# Fitting an antibody around an arginine on a bacterial ATP-binding protein

An arginine stands at the centre of this site on an ATP-binding protein from Pseudomonadota. The starting antibody Fv meets it with an aspartate, which pairs with its charge, and with aromatic rings, which lie against its long side chain.

Target sequence: MGMSRDTLMKYLTEAFPDAEITLTDLAGDDNHWQAEIVSTAFAGVPRVRQHQMVYDALKGDMGGVLHALALKTRAP

Starting antibody: VH: EVQLVQSGAEVKKPGESLKISCKGSGYNFAYHFIGWVRQMPGKGLEWMGDIFPRQGYIYYSEKFKVQVTISADKSISTAYLQWSSLKASDTAMYYCARGSGGDHNQKDYWGQGTLVTVSS VL: DIVMTQTPLSLSVTPGQPASISCRSSQSLVFVDGINNLHWYLQKPGQSPQLLIYEASNRFEGVPDRFSGSGSGTDFTLKISRVEAEDVGVYYCMQTIAKSNTFGQGTKVEIK

Folding the sequences together gives this model.
């Protein structure tokens, strides 16, 4: 269920091509990530829906990753 | 003041198409989700889906995803719910409701409802 | 989908007495900001639903202070400290944490 930094960055960049993305490995284990995502796609969107957009971009197969992924989302 | 005004009651036959509307006023329409909620006679509330008019983001309930189309025209501050072929089981009250625009998107203002009756 | 289960489904209350309604969710409703995405609505007879409580415990503008919400995670309660005739109707909990929003089945409150 863990996802490498490169794979996570690939999915996020594909879904949010304008985004400024910062990934932090919270436990040093390639398994517990914080993703800060700044994108115009989030403009005016409630934060709960912004997070749902990110989870959709990760294709919903991220059950373990979703548990282990902390999100910070905003518009520029 | 925020208002959501829905189109009038409809009496239809099975197999007919229908598009009902929800017009918002008194706020920035494009920046709030509009959700659709069904209430069958004597039954509870069912969320059907919502739309964010600015970017056109749409979320559907899995139950309703293939049964209805949700759309919006932000130039006239109006959201729509549409069937291509009505069934008798579509007989219900349909509400539109506005998302708060805050982080958690609760429905704060509701339309008056549109009663749709489908019978042969 | 997150299943929302309300108990009781029907409640008959003597005027001036308290009422309590439970809502349980199949998954946690807590967002990353610590806020529960659980909201309470009242549908009075013949009317559209109206927002009562948002984010588990915040009264919406104009809602009397006899209404209060509490709970966290998966277990939530709406309380009416003294039921009045105008409180008759069906109460629904609803979650906004998931992609598909869901309502509870509703709790009908009436005066006996």
């Amino acid at each position: 269920m863990g996802m490498s930094r490169d794979t996570l960055m690939k999915y996020l960049t594909e879904a949010f091509p304008d985004a400024e993305i910062t990934l932090t490995d919270l436990a040093g284990d390639d398994n517990h990530w914080q993703a800060e995502i700044v994108s115009t796609a989030f403009a005016g969107v409630p934060r709960v829906r912004q997070h749902q957009m990110v989870y959709d971009a990760l294709k919903g197969d991220m059950g373990g990753v979703l548990h282990a992924l902390a999100l910070k989302t905003r518009a520029p | 003041e925020v208002q959501l005004v829905q189109s009038g009651a409809e009496v239809k036959k099975p197999g007919e198409s229908l598009k009902i509307s929800c017009k918002g006023s008194g706020y920035n329409f494009a920046y709030h989700f509009i959700g659709w909620v069904r209430q069958m006679p004597g039954k509870g509330l069912e969320w059907m889906g919502d739309i964010f008019p600015r970017q056109g983001y749409i979320y559907y309930s899995e139950k309703f995803k293939v049964q209805v189309t949700i759309s919006a025209d932000k130039s006239i501050s109006t959201a729509y719910l549409q069937w291509s072929s009505l069934k008798a089981s579509d007989t219900a009250m349909y509400y539109c409701a506005r998302g708060s625009g805050g982080d958690h998107n609760q429905k704060d203002y509701w339309g008056q409802g549109t009663l749709v009756t489908v019978s042969s | 989908d997150i299943v929302m289960t309300q108990t009781p489904l029907s409640l008959s209350v003597t005027p001036g007495q308290p009422a309590s309604i439970s809502c349980r969710s199949s998954q946690s409703l807590v967002f990353v900001d610590g806020i529960n995405n659980l909201h309470w609505y009242l549908q009075k007879p013949g009317q559209s639903p109206q927002l009562l409580i948002y984010e588990a415990s915040n009264r919406f503008e104009g809602v009397p202070d006899r209404f209060s919400g509490s709970g966290s995670g998966t277990d939530f309660t709406l309380k009416i400290s003294r039921v009045e005739a105008e409180d008759v109707g069906v109460y629904y909990c609803m979650q906004t944490i998931a992609k598909s929003n869901t309502f509870g089945q509703g709790t009908k409150v009436e005066i006996k």

All structures and binding outcomes here are predictions, and none has been tested by experiment. Antibody residues carry H: for the heavy chain or L: for the light chain and are numbered sequentially along each. Target residues, such as that central Arg49, have no prefix. Each step alters the current lead, initially the starting antibody, and is compared with it.

## The heavy chain around Pro46 and Arg49

Step 1 changes H:Phe33 to Gln, H:Phe52 to Trp and H:Asn105 to Met. In the lead, H:Phe33 lies against Pro46 and Arg49, H:Phe52 covers Gly44 and Val45, and H:Asn105 touches Pro46. Computed binding goes down sharply, and the variant cannot be placed reliably on the target. Glutamine may be a poor substitute for a flat ring against proline, or tryptophan may be too bulky, but the effects cannot be separated.

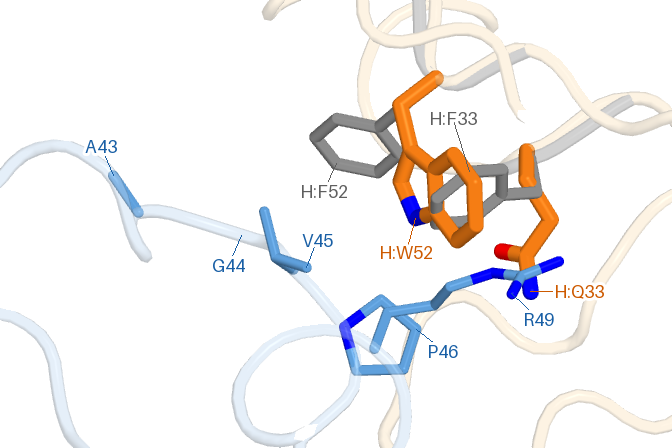
H:Phe52 to Trp and H:Phe33 to Gln are overlaid on the lead's pose, with old side chains gray, new ones orange and target residues Ala43 to Pro46 and Arg49 blue. The close-ups each come from a single predicted structure, whose polar contacts are dashed; some don't hold up in repeat predictions, and the text doesn't count them.

Step 2 combines H:Phe33 to Tyr, H:Phe52 to Asn and H:Tyr57 to Ile. Beside the same phenylalanines, H:Tyr57 rests on Val45 and Met53 and hydrogen-bonds to the Ala41 backbone. This variant ranks far lower, with no dependable binding geometry. Removing rings at H:52 and H:57 plausibly leaves the nonpolar surface around Val45 poorly covered.

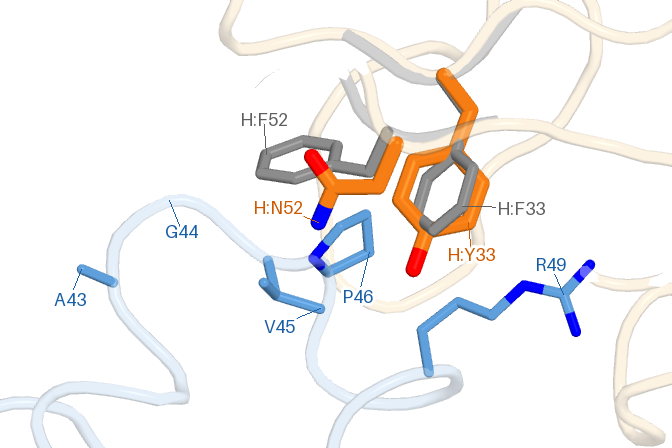
H:Phe33 to Tyr and H:Phe52 to Asn are overlaid on the lead's pose near Gly44, Val45, Pro46 and Arg49.

In step 3, the substitutions are H:Asn105 to Arg, L:Asp33 to Glu and L:Ile97 to Leu. The original residues respectively touch Pro46, form a salt bridge with Arg47 and make a backbone hydrogen bond to Gln52. The set is expected to reduce affinity greatly, and its contacts are uncertain. One possible cause is the new positive charge near Arg49.

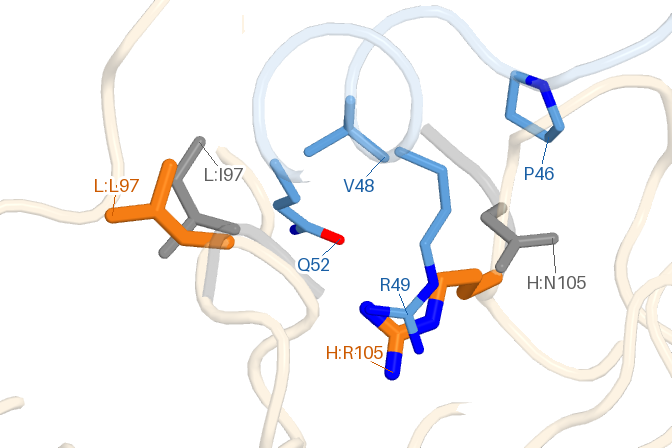
L:Ile97 to Leu and H:Asn105 to Arg are overlaid on the lead's pose beside Pro46, Val48, Arg49 and Gln52.

Step 4 pairs H:Phe33 to Arg, at the ring against Pro46 and Arg49, with L:Ala98 to Ile, where the backbone bonds to Gln52. Computed binding drops steeply, and no credible complex emerges. The new arginine could repel Arg49, while the branched isoleucine could crowd CDR-L3.

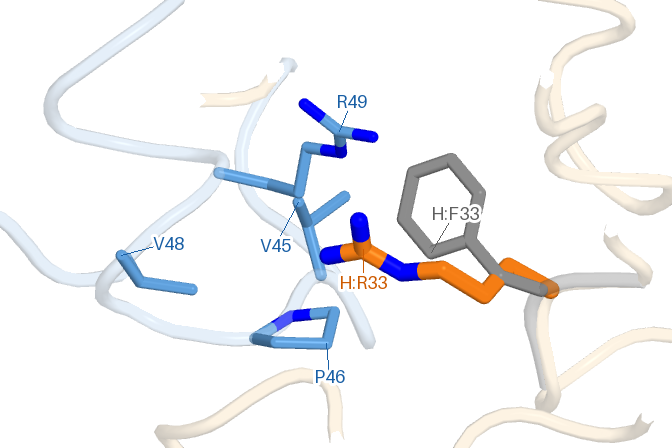
H:Phe33 to Arg is overlaid on the lead's pose near Val45, Pro46, Val48 and Arg49.

Step 5 changes only H:Tyr59 to Lys, replacing another ring that lies against Arg49. The design ranks far lower. Its placement is too uncertain to read contacts from, but the loss belongs to this substitution alone. Lysine probably fits badly because it offers the arginine a like charge in place of an aromatic face.

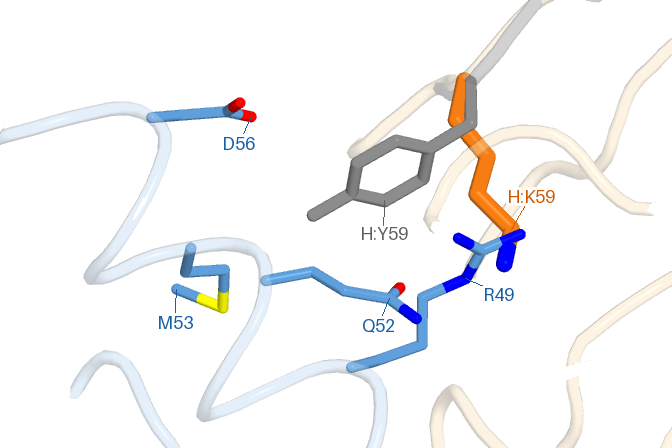
H:Tyr59 to Lys is overlaid on the lead's pose beside Arg49, Gln52, Met53 and Asp56.

Step 6 makes H:Tyr57 to Val, H:Asn105 to Leu and L:Asp33 to Ile. The tyrosine meets Ala41, Val45 and Met53, the asparagine Pro46, and the aspartate Arg47. A large reduction in affinity is expected, and the model settles on no trustworthy arrangement. These aliphatic side chains cannot form hydrogen bonds or salt bridges, which may account for the loss. The starting antibody remains the current lead.

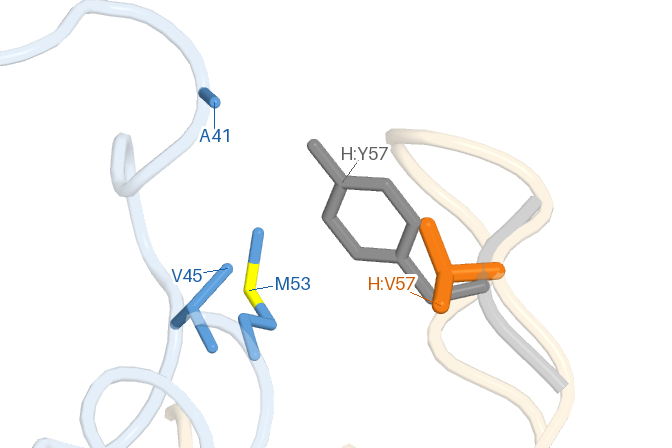
H:Tyr57 to Val is overlaid on the lead's pose near Ala41, Val45 and Met53.

## CDR-H3 and the light chain around Val48

Step 7 changes H:Asn105 to Asp, at the contact with Pro46. Computed binding goes up, and the variant becomes the current lead. Aspartate keeps that contact, while L:Val32 loses its hold on His51. The contacts do not explain the gain, though a negative charge may suit the neighbourhood of Arg49 in this design.

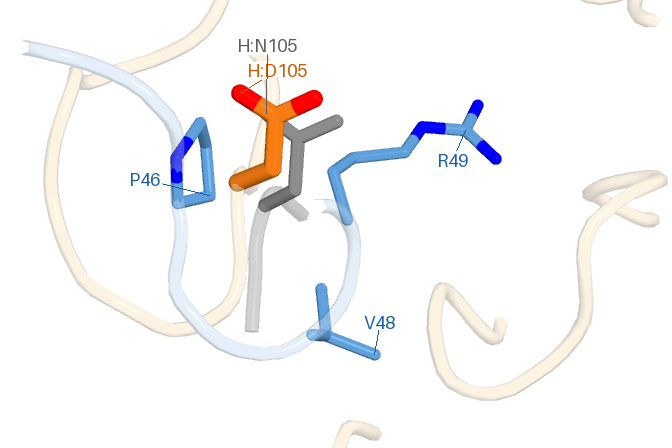
H:Asn105 to Asp is shown with Pro46, Val48 and Arg49.

Step 8 brings together H:Asp103 to Trp, L:Phe31 to Tyr and L:Thr96 to Met. H:Asp103 lies against Arg47, pairs with its charge and makes backbone-to-backbone hydrogen bonds with Arg47 and Val48. L:Phe31 covers Arg47, Val48 and His51, and L:Thr96 grazes Val48. The variant ranks far lower.

Tryptophan still touches Arg47 but loses the salt bridge and backbone bond to it. The new tyrosine hydrogen-bonds to His51 and leaves Arg47, and the methionine's backbone bonds to Gln52. Elsewhere, heavy-chain contacts with Thr40, Ala43 and Gly44 disappear, and the positive H:Lys107 approaches Arg49. A looser grip on Arg47 is probably part of the cost.

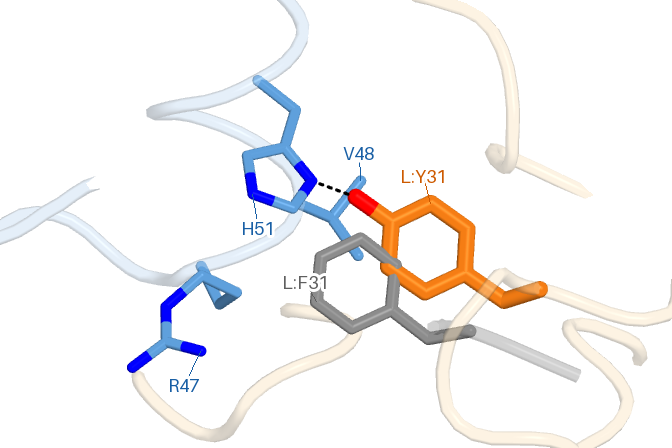
L:Phe31 to Tyr is shown with Arg47, Val48 and His51.

Step 9 changes H:His104 to Ser and L:Asn37 to Leu. Both original residues only brush Val48, and the histidine also skims Pro46. The pair is expected to enhance affinity, and both join the current lead. Serine stays marginal, but leucine packs against Val48. L:Val32 returns to His51, and the salt bridge from L:Asp33 to Arg47, seen at the start, is regained. Giving valine a nonpolar partner is a likely benefit, although the smaller serine may also help the loops settle.

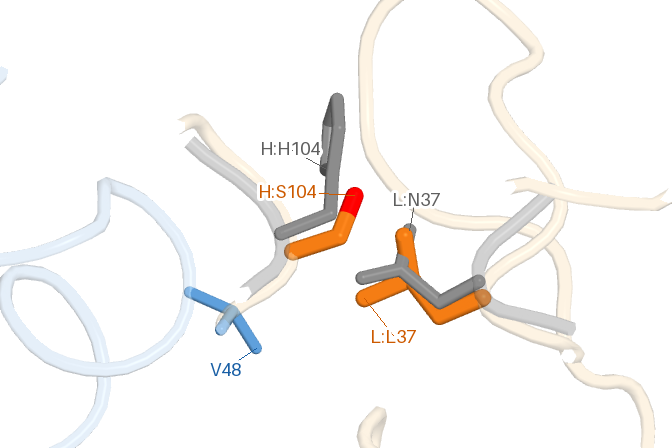
H:His104 to Ser and L:Asn37 to Leu are shown beside Val48.

## The flanks of the site at Asp56 and Gly44

Step 10 introduces H:Tyr57 to Val, L:Val32 to Ile and L:Lys99 to Thr. In the current lead, the tyrosine rests on Met53 and the valine on His51. The lysine touches Gln52, forms a salt bridge with Asp56 and bonds through its backbone to Arg49. Computed binding goes down.

Isoleucine adds contact with Arg47, but H:Val57 has no stable partner and threonine keeps only the backbone bond. The lead's hydrogen bond from H:Arg54 to Thr40 and salt bridge from H:Asp105 to Arg49 also go. Uncovering Met53 may contribute to the decline.

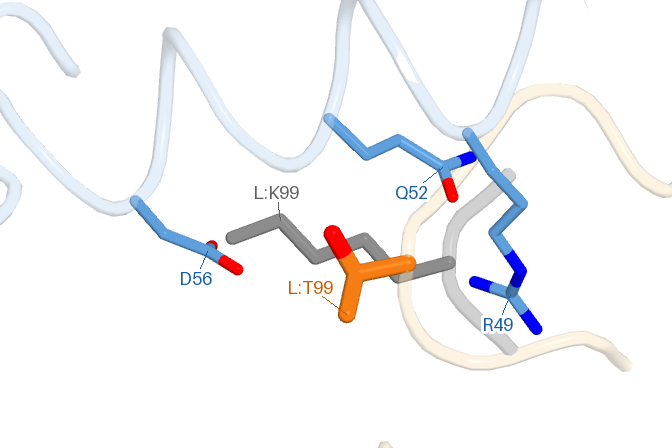
L:Lys99 to Thr is shown with Arg49, Gln52 and Asp56.

Step 11 combines H:Tyr59 to Asp, H:Asp103 to Gln and L:Thr96 to Arg. Here H:Tyr59 lies against Arg49 and Gln52 and hydrogen-bonds to Asp56 and the Met53 backbone. H:Asp103 holds Arg47 and Val48, while L:Thr96 hardly reaches Val48 and Gln52. The result ranks far below the lead.

H:Asp59 now sits near the negative Asp56, and L:Arg96, despite bonding to Gln52, presses against the positive Arg49. H:Gln103 retains only the backbone bond with Val48. Repulsion and the loss of Arg47 contacts probably add together.

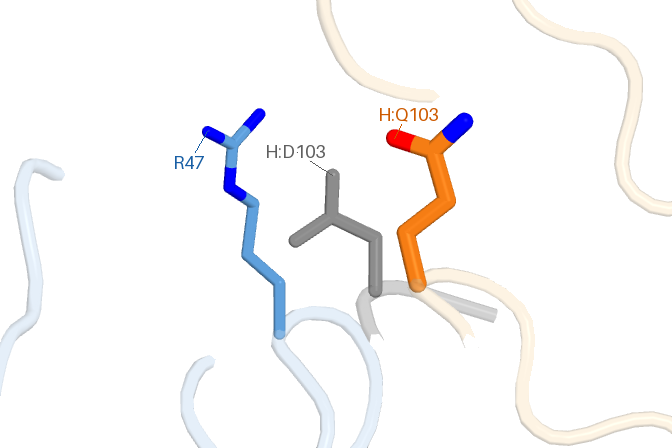
H:Asp103 to Gln is shown beside Arg47.

Step 12 changes H:Gly101 to Trp, at a position in faint contact with Gly44 and Pro46. Computed binding stays about the same, so the lead keeps glycine. Tryptophan rests on Gly44, and H:Gly102 gains a backbone bond with Arg47. This edge seems to accept bulk without rewarding it.

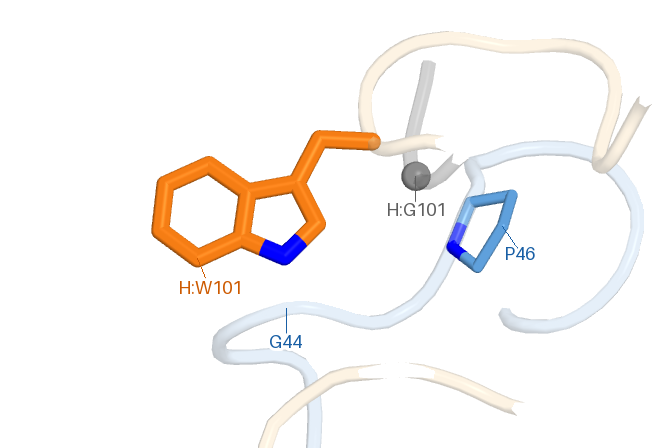
H:Gly101 to Trp is shown with Gly44 and Pro46.

Step 13 makes H:Tyr59 to Ser, H:Gly101 to Leu and L:Asp33 to Asn. These replace the ring reaching from Arg49 to Asp56, the glycine near Gly44 and Pro46, and a charge partner of Arg47. The combination is expected to reduce affinity.

Serine hydrogen-bonds to Arg49 but loses the ring's contacts, leucine only grazes Gly44, and asparagine makes no lasting contact. H:Lys107 also nears Arg49, and L:Lys99 loses its backbone bond there. The missing ring and salt bridge are both plausible causes.

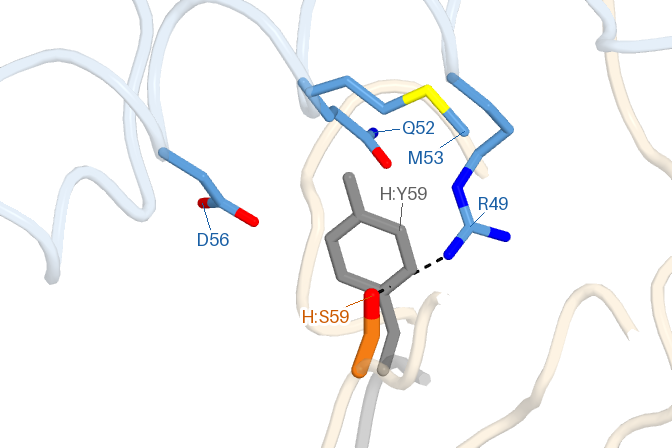
H:Tyr59 to Ser is shown with Arg49, Gln52, Met53 and Asp56.

## CDR-H2 and the surface around Met53

Step 14 changes H:Gln55 to Leu, H:Asp105 to Asn and L:Lys99 to Thr. The glutamine bonds to the Ala41 backbone, and the aspartate touches Pro46 and pairs with Arg49. The lysine meets Arg49, Gln52 and Asp56. This variant ranks higher, and all three substitutions pass into the current lead.

Leucine lightly touches Ala41, Val45 and Met53, asparagine stays on Pro46, and threonine keeps the backbone bond to Arg49. Elsewhere, H:Arg54 settles against Ala43 and H:Gly102 bonds to the Arg47 backbone. A closer fit of these loops may outweigh the salt bridges lost at H:105 and L:99, but no single substitution can be credited.

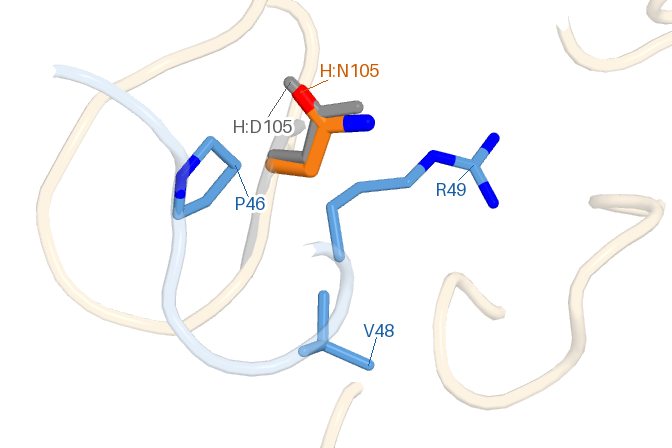
H:Asp105 to Asn is shown with Pro46, Val48 and Arg49.

Step 15 consists of H:Tyr57 to Gln, H:Tyr59 to Phe and L:Leu37 to Glu. The old side chains lie on Met53, Arg49 and Val48 respectively, and H:Tyr59 also bonds to Asp56. Computed binding falls. Phenylalanine stays on Arg49 but has no hydroxyl for Asp56, while glutamine and glutamate scarcely reach their nonpolar neighbours. Heavy-chain contacts with Ala43, Gly44 and Arg47 are lost too. Polar side chains are probably poor covers for Met53 and Val48.

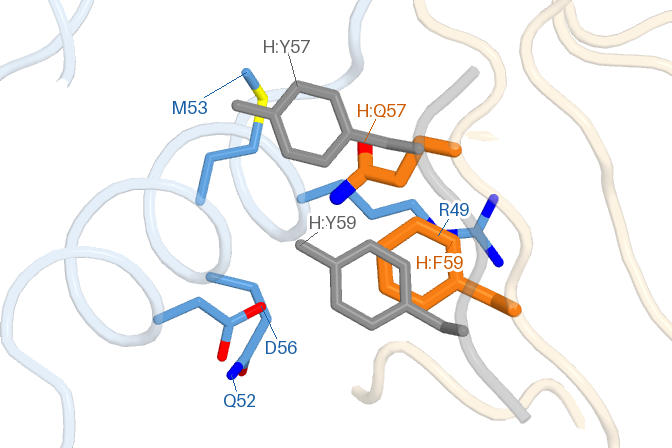
H:Tyr59 to Phe and H:Tyr57 to Gln are shown with Arg49, Gln52, Met53 and Asp56.

Step 16 applies H:Phe33 to Tyr, H:Leu55 to Val and H:Asn105 to Asp. The ring lies on Pro46 and Arg49, the leucine brushes Ala41, Val45 and Met53, and the asparagine touches Pro46. The design ranks lower and is set aside.

Tyrosine and aspartate preserve the old packing, but valine loses touch with the target. H:Tyr57 regains Ala41 and Val45, whereas H:Gly102 and H:Asp103 lose their backbone bonds with Arg47, which may matter more. Aspartate at H:105, favorable alone in step 7, does not guarantee a gain in other company.

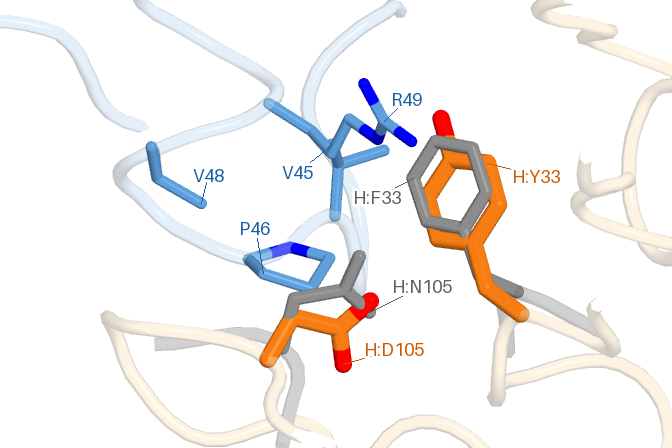
H:Phe33 to Tyr and H:Asn105 to Asp are shown with Val45, Pro46, Val48 and Arg49.

## The whole interface

The step 14 design is the best of the series and ranks far higher than the start. It carries H:Gln55 to Leu, H:His104 to Ser, L:Asn37 to Leu and L:Lys99 to Thr, with H:105 back at asparagine. Its interface is predicted with confidence.

Final antibody: VH: EVQLVQSGAEVKKPGESLKISCKGSGYNFAYHFIGWVRQMPGKGLEWMGDIFPRLGYIYYSEKFKVQVTISADKSISTAYLQWSSLKASDTAMYYCARGSGGDSNQKDYWGQGTLVTVSS VL: DIVMTQTPLSLSVTPGQPASISCRSSQSLVFVDGINLLHWYLQKPGQSPQLLIYEASNRFEGVPDRFSGSGSGTDFTLKISRVEAEDVGVYYCMQTIATSNTFGQGTKVEIK

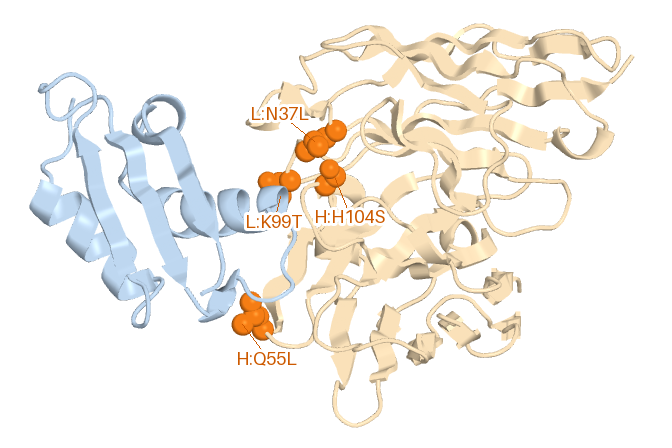
The final complex shows the target in pale blue and the antibody in pale orange, with side chains that differ from the start as orange spheres.

The predictions favor surrounding Arg49 with an acid at H:Asp50 and rings at H:Phe33 and H:Tyr59. Tyrosine at H:59, which also reaches Asp56, has the most direct support, since most other preferences are inferred from combined substitutions. At Arg47, they favor the negative charges of H:Asp103 and L:Asp33, together with backbone hydrogen bonds from CDR-H3.

The higher-ranking designs also cover the nonpolar surface, with H:Tyr31 and H:Phe52 along Ala43 to Val45, H:Tyr57 on Met53, and L:Phe31 and L:Leu37 on Val48. H:Arg54 bonds to the target backbone around Ala41. CDR-L3 works mainly through its own backbone, so L:99 need not be charged, and H:105 accepts asparagine or aspartate depending on its surroundings.

The predictions argue against adding positive charge near Arg49 or negative charge near Asp56, removing the acids beside Arg47, and trading the interface rings for small or polar side chains.